# Designing a minibinder for a bacterial GNAT family acetyltransferase

Target acetyltransferase: MIGIWNHEEPTYAEMVMNLQKQAYLEEAEWIGRDDLPPLFEKEVDIRKSDLIHLAETEQGELIGMLVFAMDGRTMDIHKLMVHPRYSRNKTASRLLEIAERWWIPLEITVSTAAGNKPALFFYNKHGFRKEREEEVEEGIVLAHFKKHTEREE

Starting binder: PTKEEIARLVATSFAEAFAAIQAETDDILLIARLVQEWIADFQRRIRGSGYLGGSPELEADFRRAVTKNKKVIVSYLMNKYDEENQ

Predicted structure:
Amino acid sequence: MIGIWNHEEPTYAEMVMNLQKQAYLEEAEWIGRDDLPPLFEKEVDIRKSDLIHLAETEQGELIGMLVFAMDGRTMDIHKLMVHPRYSRNKTASRLLEIAERWWIPLEITVSTAAGNKPALFFYNKHGFRKEREEEVEEGIVLAHFKKHTEREE
Amino acid sequence: PTKEEIARLVATSFAEAFAAIQAETDDILLIARLVQEWIADFQRRIRGSGYLGGSPELEADFRRAVTKNKKVIVSYLMNKYDEENQ
Repeated sequence: MIGIWNHEEPTYAEMVMNLQKQAYLEEAEWIGRDDLPPLFEKEVDIRKSDLIHLAETEQGELIGMLVFAMDGRTMDIHKLMVHPRYSRNKTASRLLEIAERWWIPLEITVSTAAGNKPALFFYNKHGFRKEREEEVEEGIVLAHFKKHTEREE
Repeated sequence: PTKEEIARLVATSFAEAFAAIQAETDDILLIARLVQEWIADFQRRIRGSGYLGGSPELEADFRRAVTKNKKVIVSYLMNKYDEENQ
């Protein structure tokens, strides 16, 4: 079941925090770091977020989340998180598909660590193309991707 | 304008536009598209009008109000779509 998550509610924010920790620990292993900022976000930080939180649940469990902002018709993805037990499921694809269906962006942007190979593969597979790379810290390079969406008229 | 006036303007404008769009069609996916197009135009009109005075604080208040009201409408449409397609 996919729907908008009430992340401002303490119990629901805690569920986001727990998913976020699990998902970013997996990313940390891929890129060889243990200091990713999302690993240390607290329930209160999630509650204060102005971002849209689109969630998938399975039997009451939060298994995936797409966190994004809209500016006009541009969707900017801040986080795409999948519970490690569902990493070979199409959870990320379903979340992206539902977000595109209901927010109907003209373009989508996302940035991910250049060492996060599963994310690079996922975005390339879904029509994103790398626009540039940016070194944000010594040893950390972000790959910036954009997808131009098509709308049925 | 105050934060509260911005919130009221956005909420009232969204409610009126959503009602008008729903009066034109029962096609939920078309309603969603028309709503998103109207919202983008509304944002452009408000930003171009000088109402926010170039204030970063008022712009943030406006963006939060737009996001809040958009979430309510989209959540409603998603639920209605699921009910009709079960």

All structures and binding effects described here are predicted by computation rather than measured.

## Tyrosine in place of Leu29, glutamate in place of Arg64

How do these mutations in binder helices 2 and 3 affect binding? Predicted binding is far weaker, with no reliable pose. Leu29 ordinarily rests against the target's Arg101 and Trp102, while Arg64 forms a salt bridge with its Asp50. Added bulk or charge repulsion could be responsible.

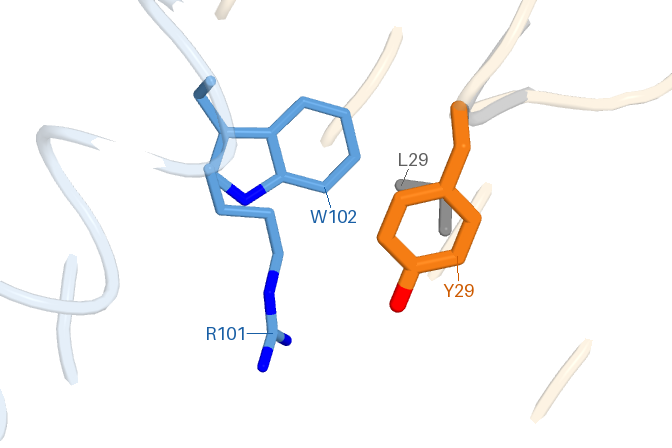
Tyrosine in place of Leu29, overlaid on the earlier pose near Arg101 and Trp102, with the old side chain gray, the new orange and target residues blue. In every panel, a dashed line is a polar contact in that particular model; a bond that most other predictions lack is treated as absent in the text.

## Glutamate in place of Ala32, serine in place of Ala40, arginine in place of Lys71

What do these three do together? Predicted affinity is much lower, and the pose becomes uncertain. The original residues touch the target's Trp102, Arg73 and Ile4/Ile52, respectively. Burying glutamate against tryptophan may be costly, but its effect is not isolated.

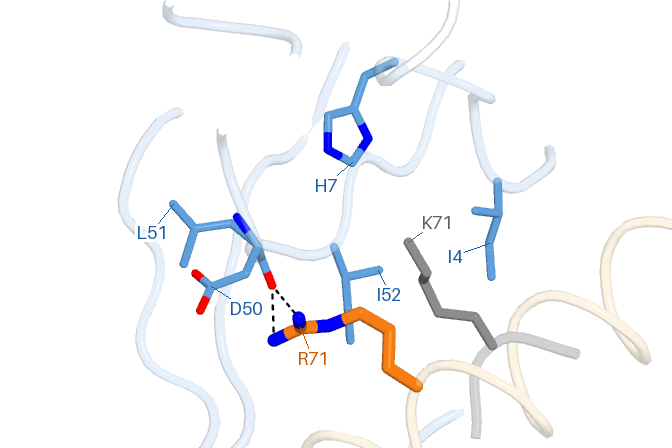
Arginine in place of Lys71, near target Ile4, Asp50 and Ile52.

## Arginine in place of Lys71

And this helix 3 mutation alone? The mutant is predicted to bind more weakly. Lysine lies against target Ile4 and Ile52; arginine keeps Ile4 but trades Ile52 for a salt bridge with Glu8. Binder Gln43 also gains a hydrogen bond to target Gly72. These polar gains apparently cannot repay the lost packing.

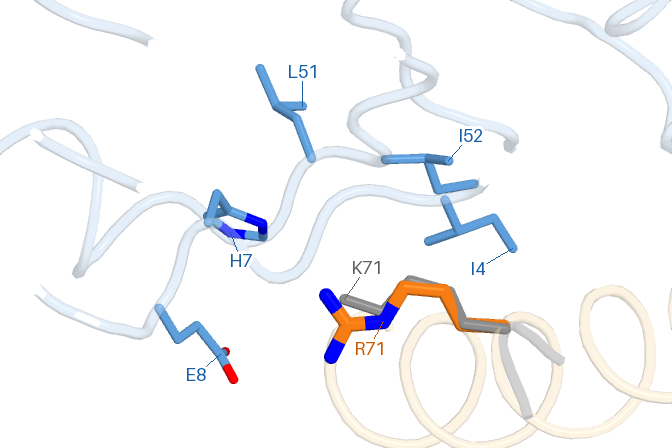
Arginine in place of Lys71, near target Ile4, Glu8 and Ile52.

## Glutamate in place of Lys71, glutamine in place of Leu77

How does this helix 3 pair fare? Predicted binding is greatly reduced, leaving no dependable pose. Lys71 ordinarily covers the target's two isoleucines and Leu77 meets its Trp102, surfaces that probably prefer more hydrocarbon than these replacements offer.

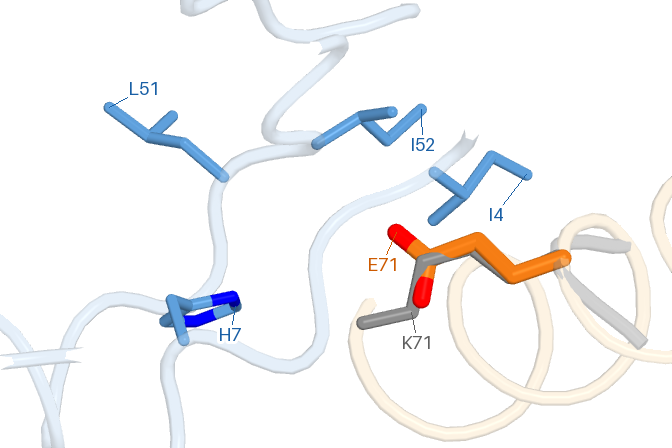
Glutamate in place of Lys71, overlaid on the earlier pose near target Ile4 and Ile52.

## Serine in place of Val74

What does serine do here in helix 3? The predicted effect is strongly negative, and no convincing complex forms. Valine nestles among target Ile4, Trp102 and Trp103. Smaller, polar serine would likely leave this hydrophobic cluster poorly filled.

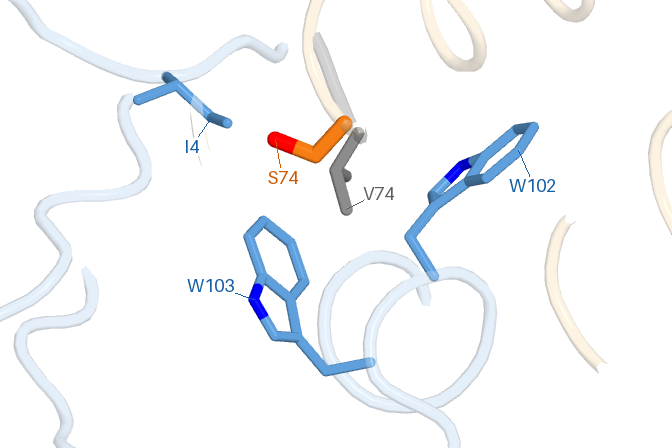
Serine in place of Val74, overlaid on the earlier pose near target Ile4, Trp102 and Trp103.

## Tyrosine in place of Ala32

How does an aromatic ring fare here in helix 2? Predicted affinity is far lower, without a trustworthy pose. Alanine sits against target Trp102, and the space probably admits little more than its methyl group.

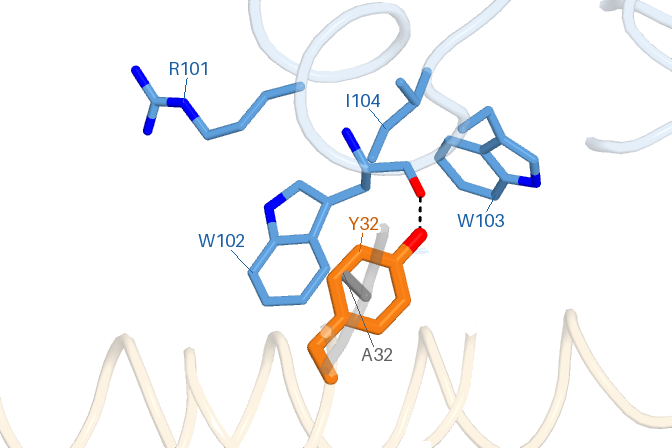
Tyrosine in place of Ala32, near target Trp102 and Trp103.

## Glutamate in place of Gln43, tryptophan in place of Tyr51

What follows from these helix 2 and loop mutations? Predicted binding is stronger, and this becomes the working design. The contacts do not explain why: residue 43 only grazes target Gly72 before and after, residue 51 makes no lasting contact, and binder Arg47 loses its salt bridge with target Asp71.

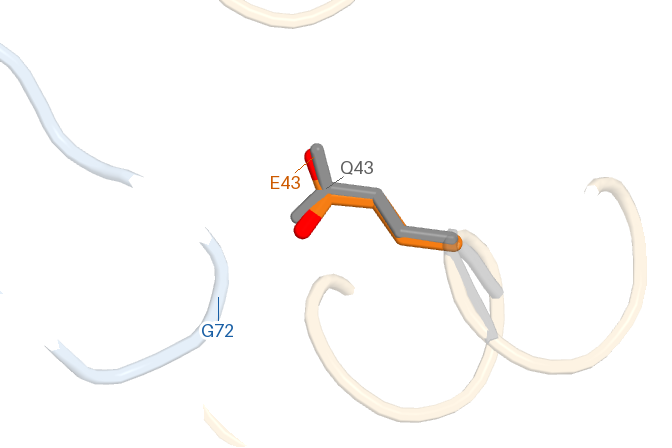
Glutamate in place of Gln43, near target Gly72.

## Arginine in place of Glu43, arginine in place of Val74

What happens with a new arginine in each of helices 2 and 3? The mutant is predicted to bind far more weakly, with no well-defined pose. Glu43 only skims target Gly72, so the likelier cause is a large, charged side chain in Val74's hydrophobic site.

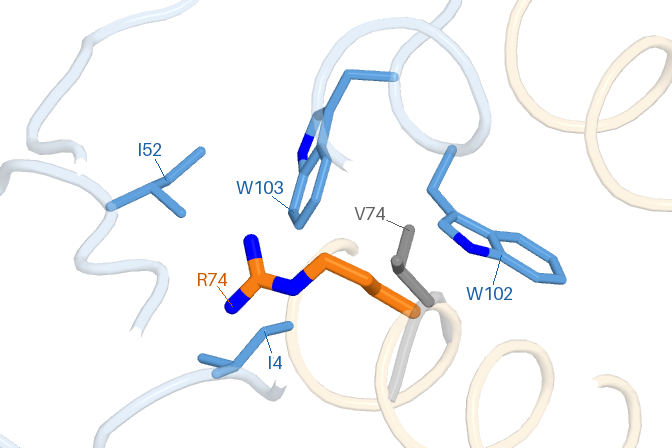
Arginine in place of Val74, overlaid on the earlier pose near target Ile4, Trp102 and Trp103.

## Tyrosine in place of Gln36

What does this helix 2 mutation do? Predicted binding is much weaker. Glutamine hydrogen-bonds to the backbone of target Trp102 and touches Trp103. Tyrosine keeps both interactions and adds packing on Trp102 and Ile104, so contacts alone leave the result unexplained; the rigid ring may fit awkwardly.

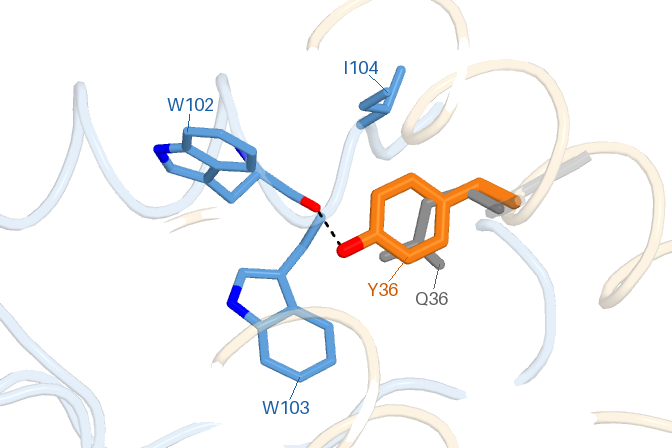
Tyrosine in place of Gln36, near target Trp102, Trp103 and Ile104.

## Methionine in place of Gln36

What about methionine at the same position? Predicted affinity is higher, making this the working design. The backbone hydrogen bond disappears, packing on target Trp103 remains, and binder Arg47 regains its bridge to target Asp71. A flexible, nonpolar chain plausibly suits the tryptophan surface.

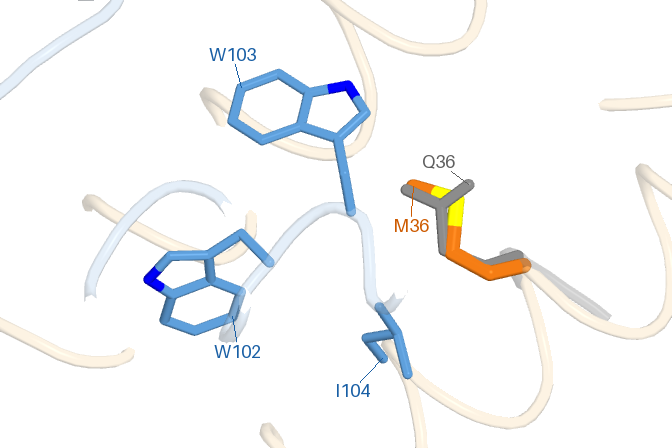
Methionine in place of Gln36, near target Trp102, Trp103 and Ile104.

## Glutamate in place of Gln22

How does a charge here in helix 1 affect binding? Predicted binding is essentially unchanged, and the working design stays. Neither side chain makes sustained contact with the target.

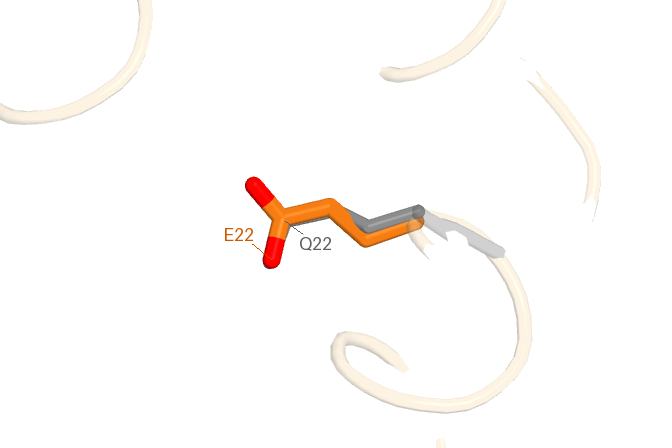
Glutamate in place of Gln22, with no target residue close enough to show.

## Alanine in place of Lys3, glutamine in place of Glu43, leucine in place of Arg47

What comes of removing three charges from helices 1 and 2? The predicted effect is negative. Residue 3 stays off the interface, residue 43 still brushes target Gly72, and leucine loses Arg47's bridge to target Asp71. That loss is the visible change, though not necessarily the cause.

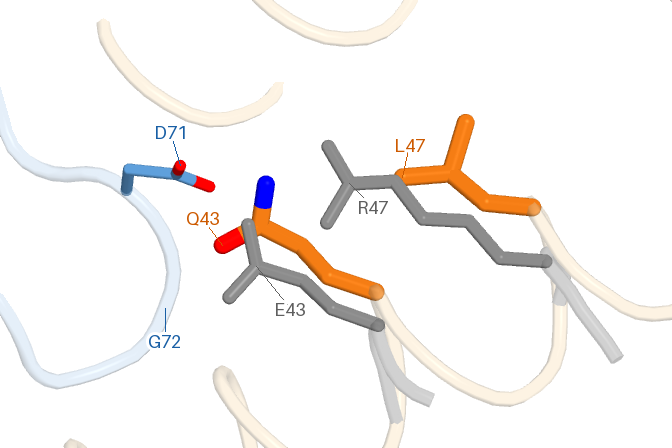
Glutamine in place of Glu43 and leucine in place of Arg47, near target Asp71 and Gly72.

## Aspartate in place of Ala40, glutamate in place of Arg63, tyrosine in place of Leu77

How does this combination across helices 2 and 3 fare? Predicted binding is sharply reduced. Residues 40 and 77 still touch target Arg73 and Trp102, respectively, but target Asp71 loses its bridges to both Arg63 and Arg47. Replacing its positive partner with an acid may contribute.

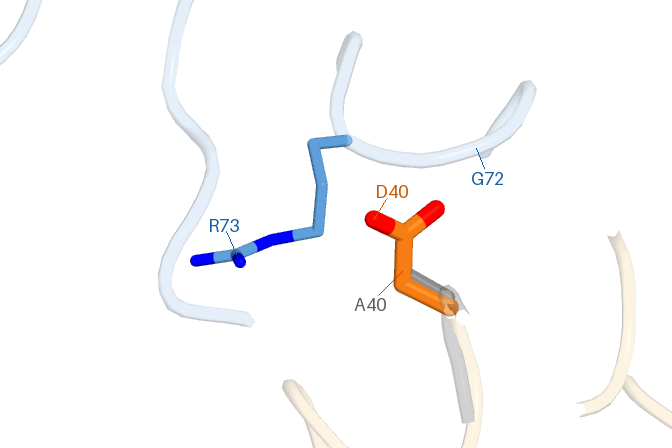
Aspartate in place of Ala40, near target Gly72 and Arg73.

## Glutamate in place of Arg63, isoleucine in place of Lys71, arginine in place of Tyr81

What do these three helix 3 mutations do? Predicted affinity is much lower. Residue 71 keeps target Ile4 and Ile52, and residue 81 keeps Trp102, while residue 63 loses Asp71. Suspicion again falls on that charge reversal, although it is never tested alone.

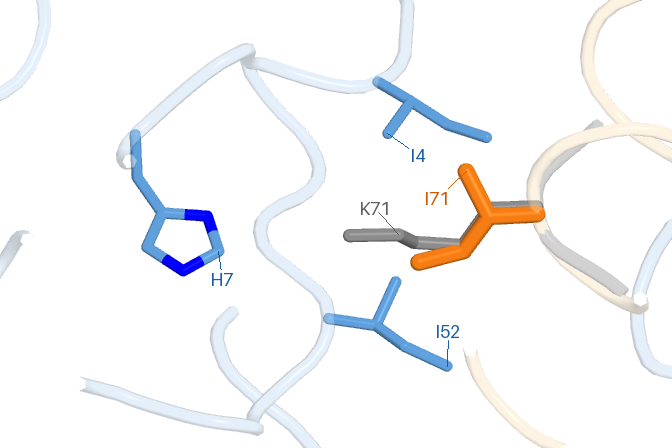
Isoleucine in place of Lys71, near target Ile4, His7 and Ile52.

## Glutamine in place of Met36, glutamine in place of Leu58, serine in place of Lys70

What is the effect of these three polar residues in helices 2 and 3? Predicted binding is improved, and all three enter the working design. Gln36 restores the hydrogen bond to target Trp102, residue 58 stays off the interface, and serine drops lysine's glancing contacts with target Met70 and Gly72. Binder Ala40 now packs against Gly72, and Glu43 hydrogen-bonds to its backbone. The shorter serine may let that loop settle closer, but no mutation can be credited individually.

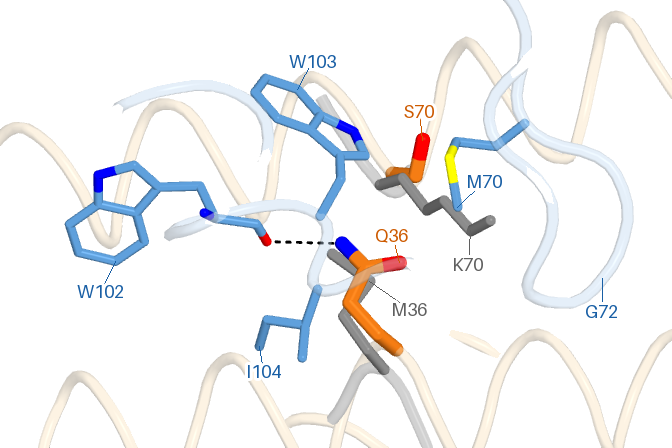
Glutamine in place of Met36 and serine in place of Lys70, near target Met70, Gly72 and Trp102.

## Serine in place of Arg47

What does serine do here in helix 2? Predicted affinity is about the same, so the working design keeps arginine. The bridge to target Asp71 disappears, but so does binder Glu43's close approach to that like charge; the two effects may cancel.

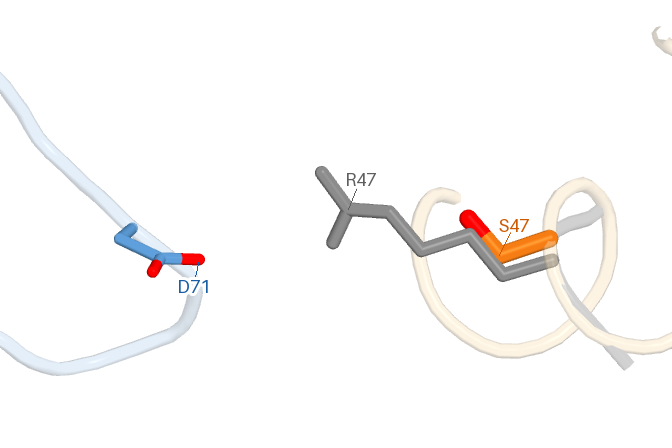
Serine in place of Arg47, near target Asp71.

## What the target wants

The best design carries Glu43, Trp51, Gln58 and Ser70, and is predicted to bind far more tightly than the starting binder, in a confidently modelled pose.

Its sequence: PTKEEIARLVATSFAEAFAAIQAETDDILLIARLVQEWIADFERRIRGSGWLGGSPEQEADFRRAVTKNSKVIVSYLMNKYDEENQ

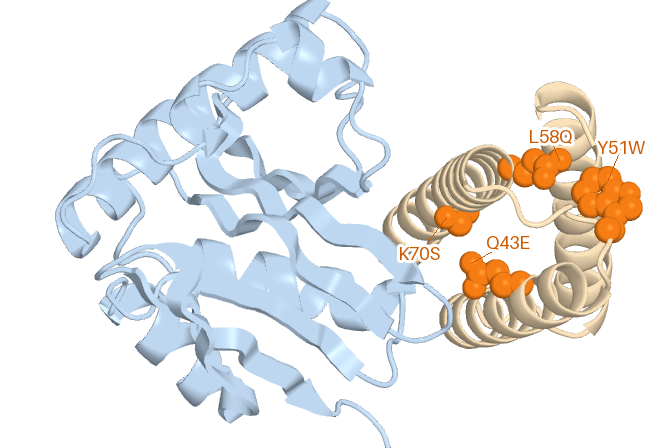
The final complex, with the target pale blue, the binder pale orange and side chains that differ from the start as orange spheres.

The predictions favor a snug, largely nonpolar cradle around target Trp102, built from binder Ile28, Leu29, Ala32, Val74, Leu77, Met78 and Tyr81. Position 32 appears to need a small side chain and position 74 a compact hydrophobic one. Position 36 accepts flexible glutamine or methionine against target Trp103, and lysine at 71 covers target Ile4 and Ile52.

Around this core, the favored design pairs Arg63 and Arg64 with target Asp71 and Asp50, and sets Ala40 and Glu43 against the Gly72 loop; Arg47's salt bridge appears dispensable. The predictions argue against tyrosine at 32 or 36, polar residues at 74, arginine at 71 and, less certainly, acids at 63 or 64.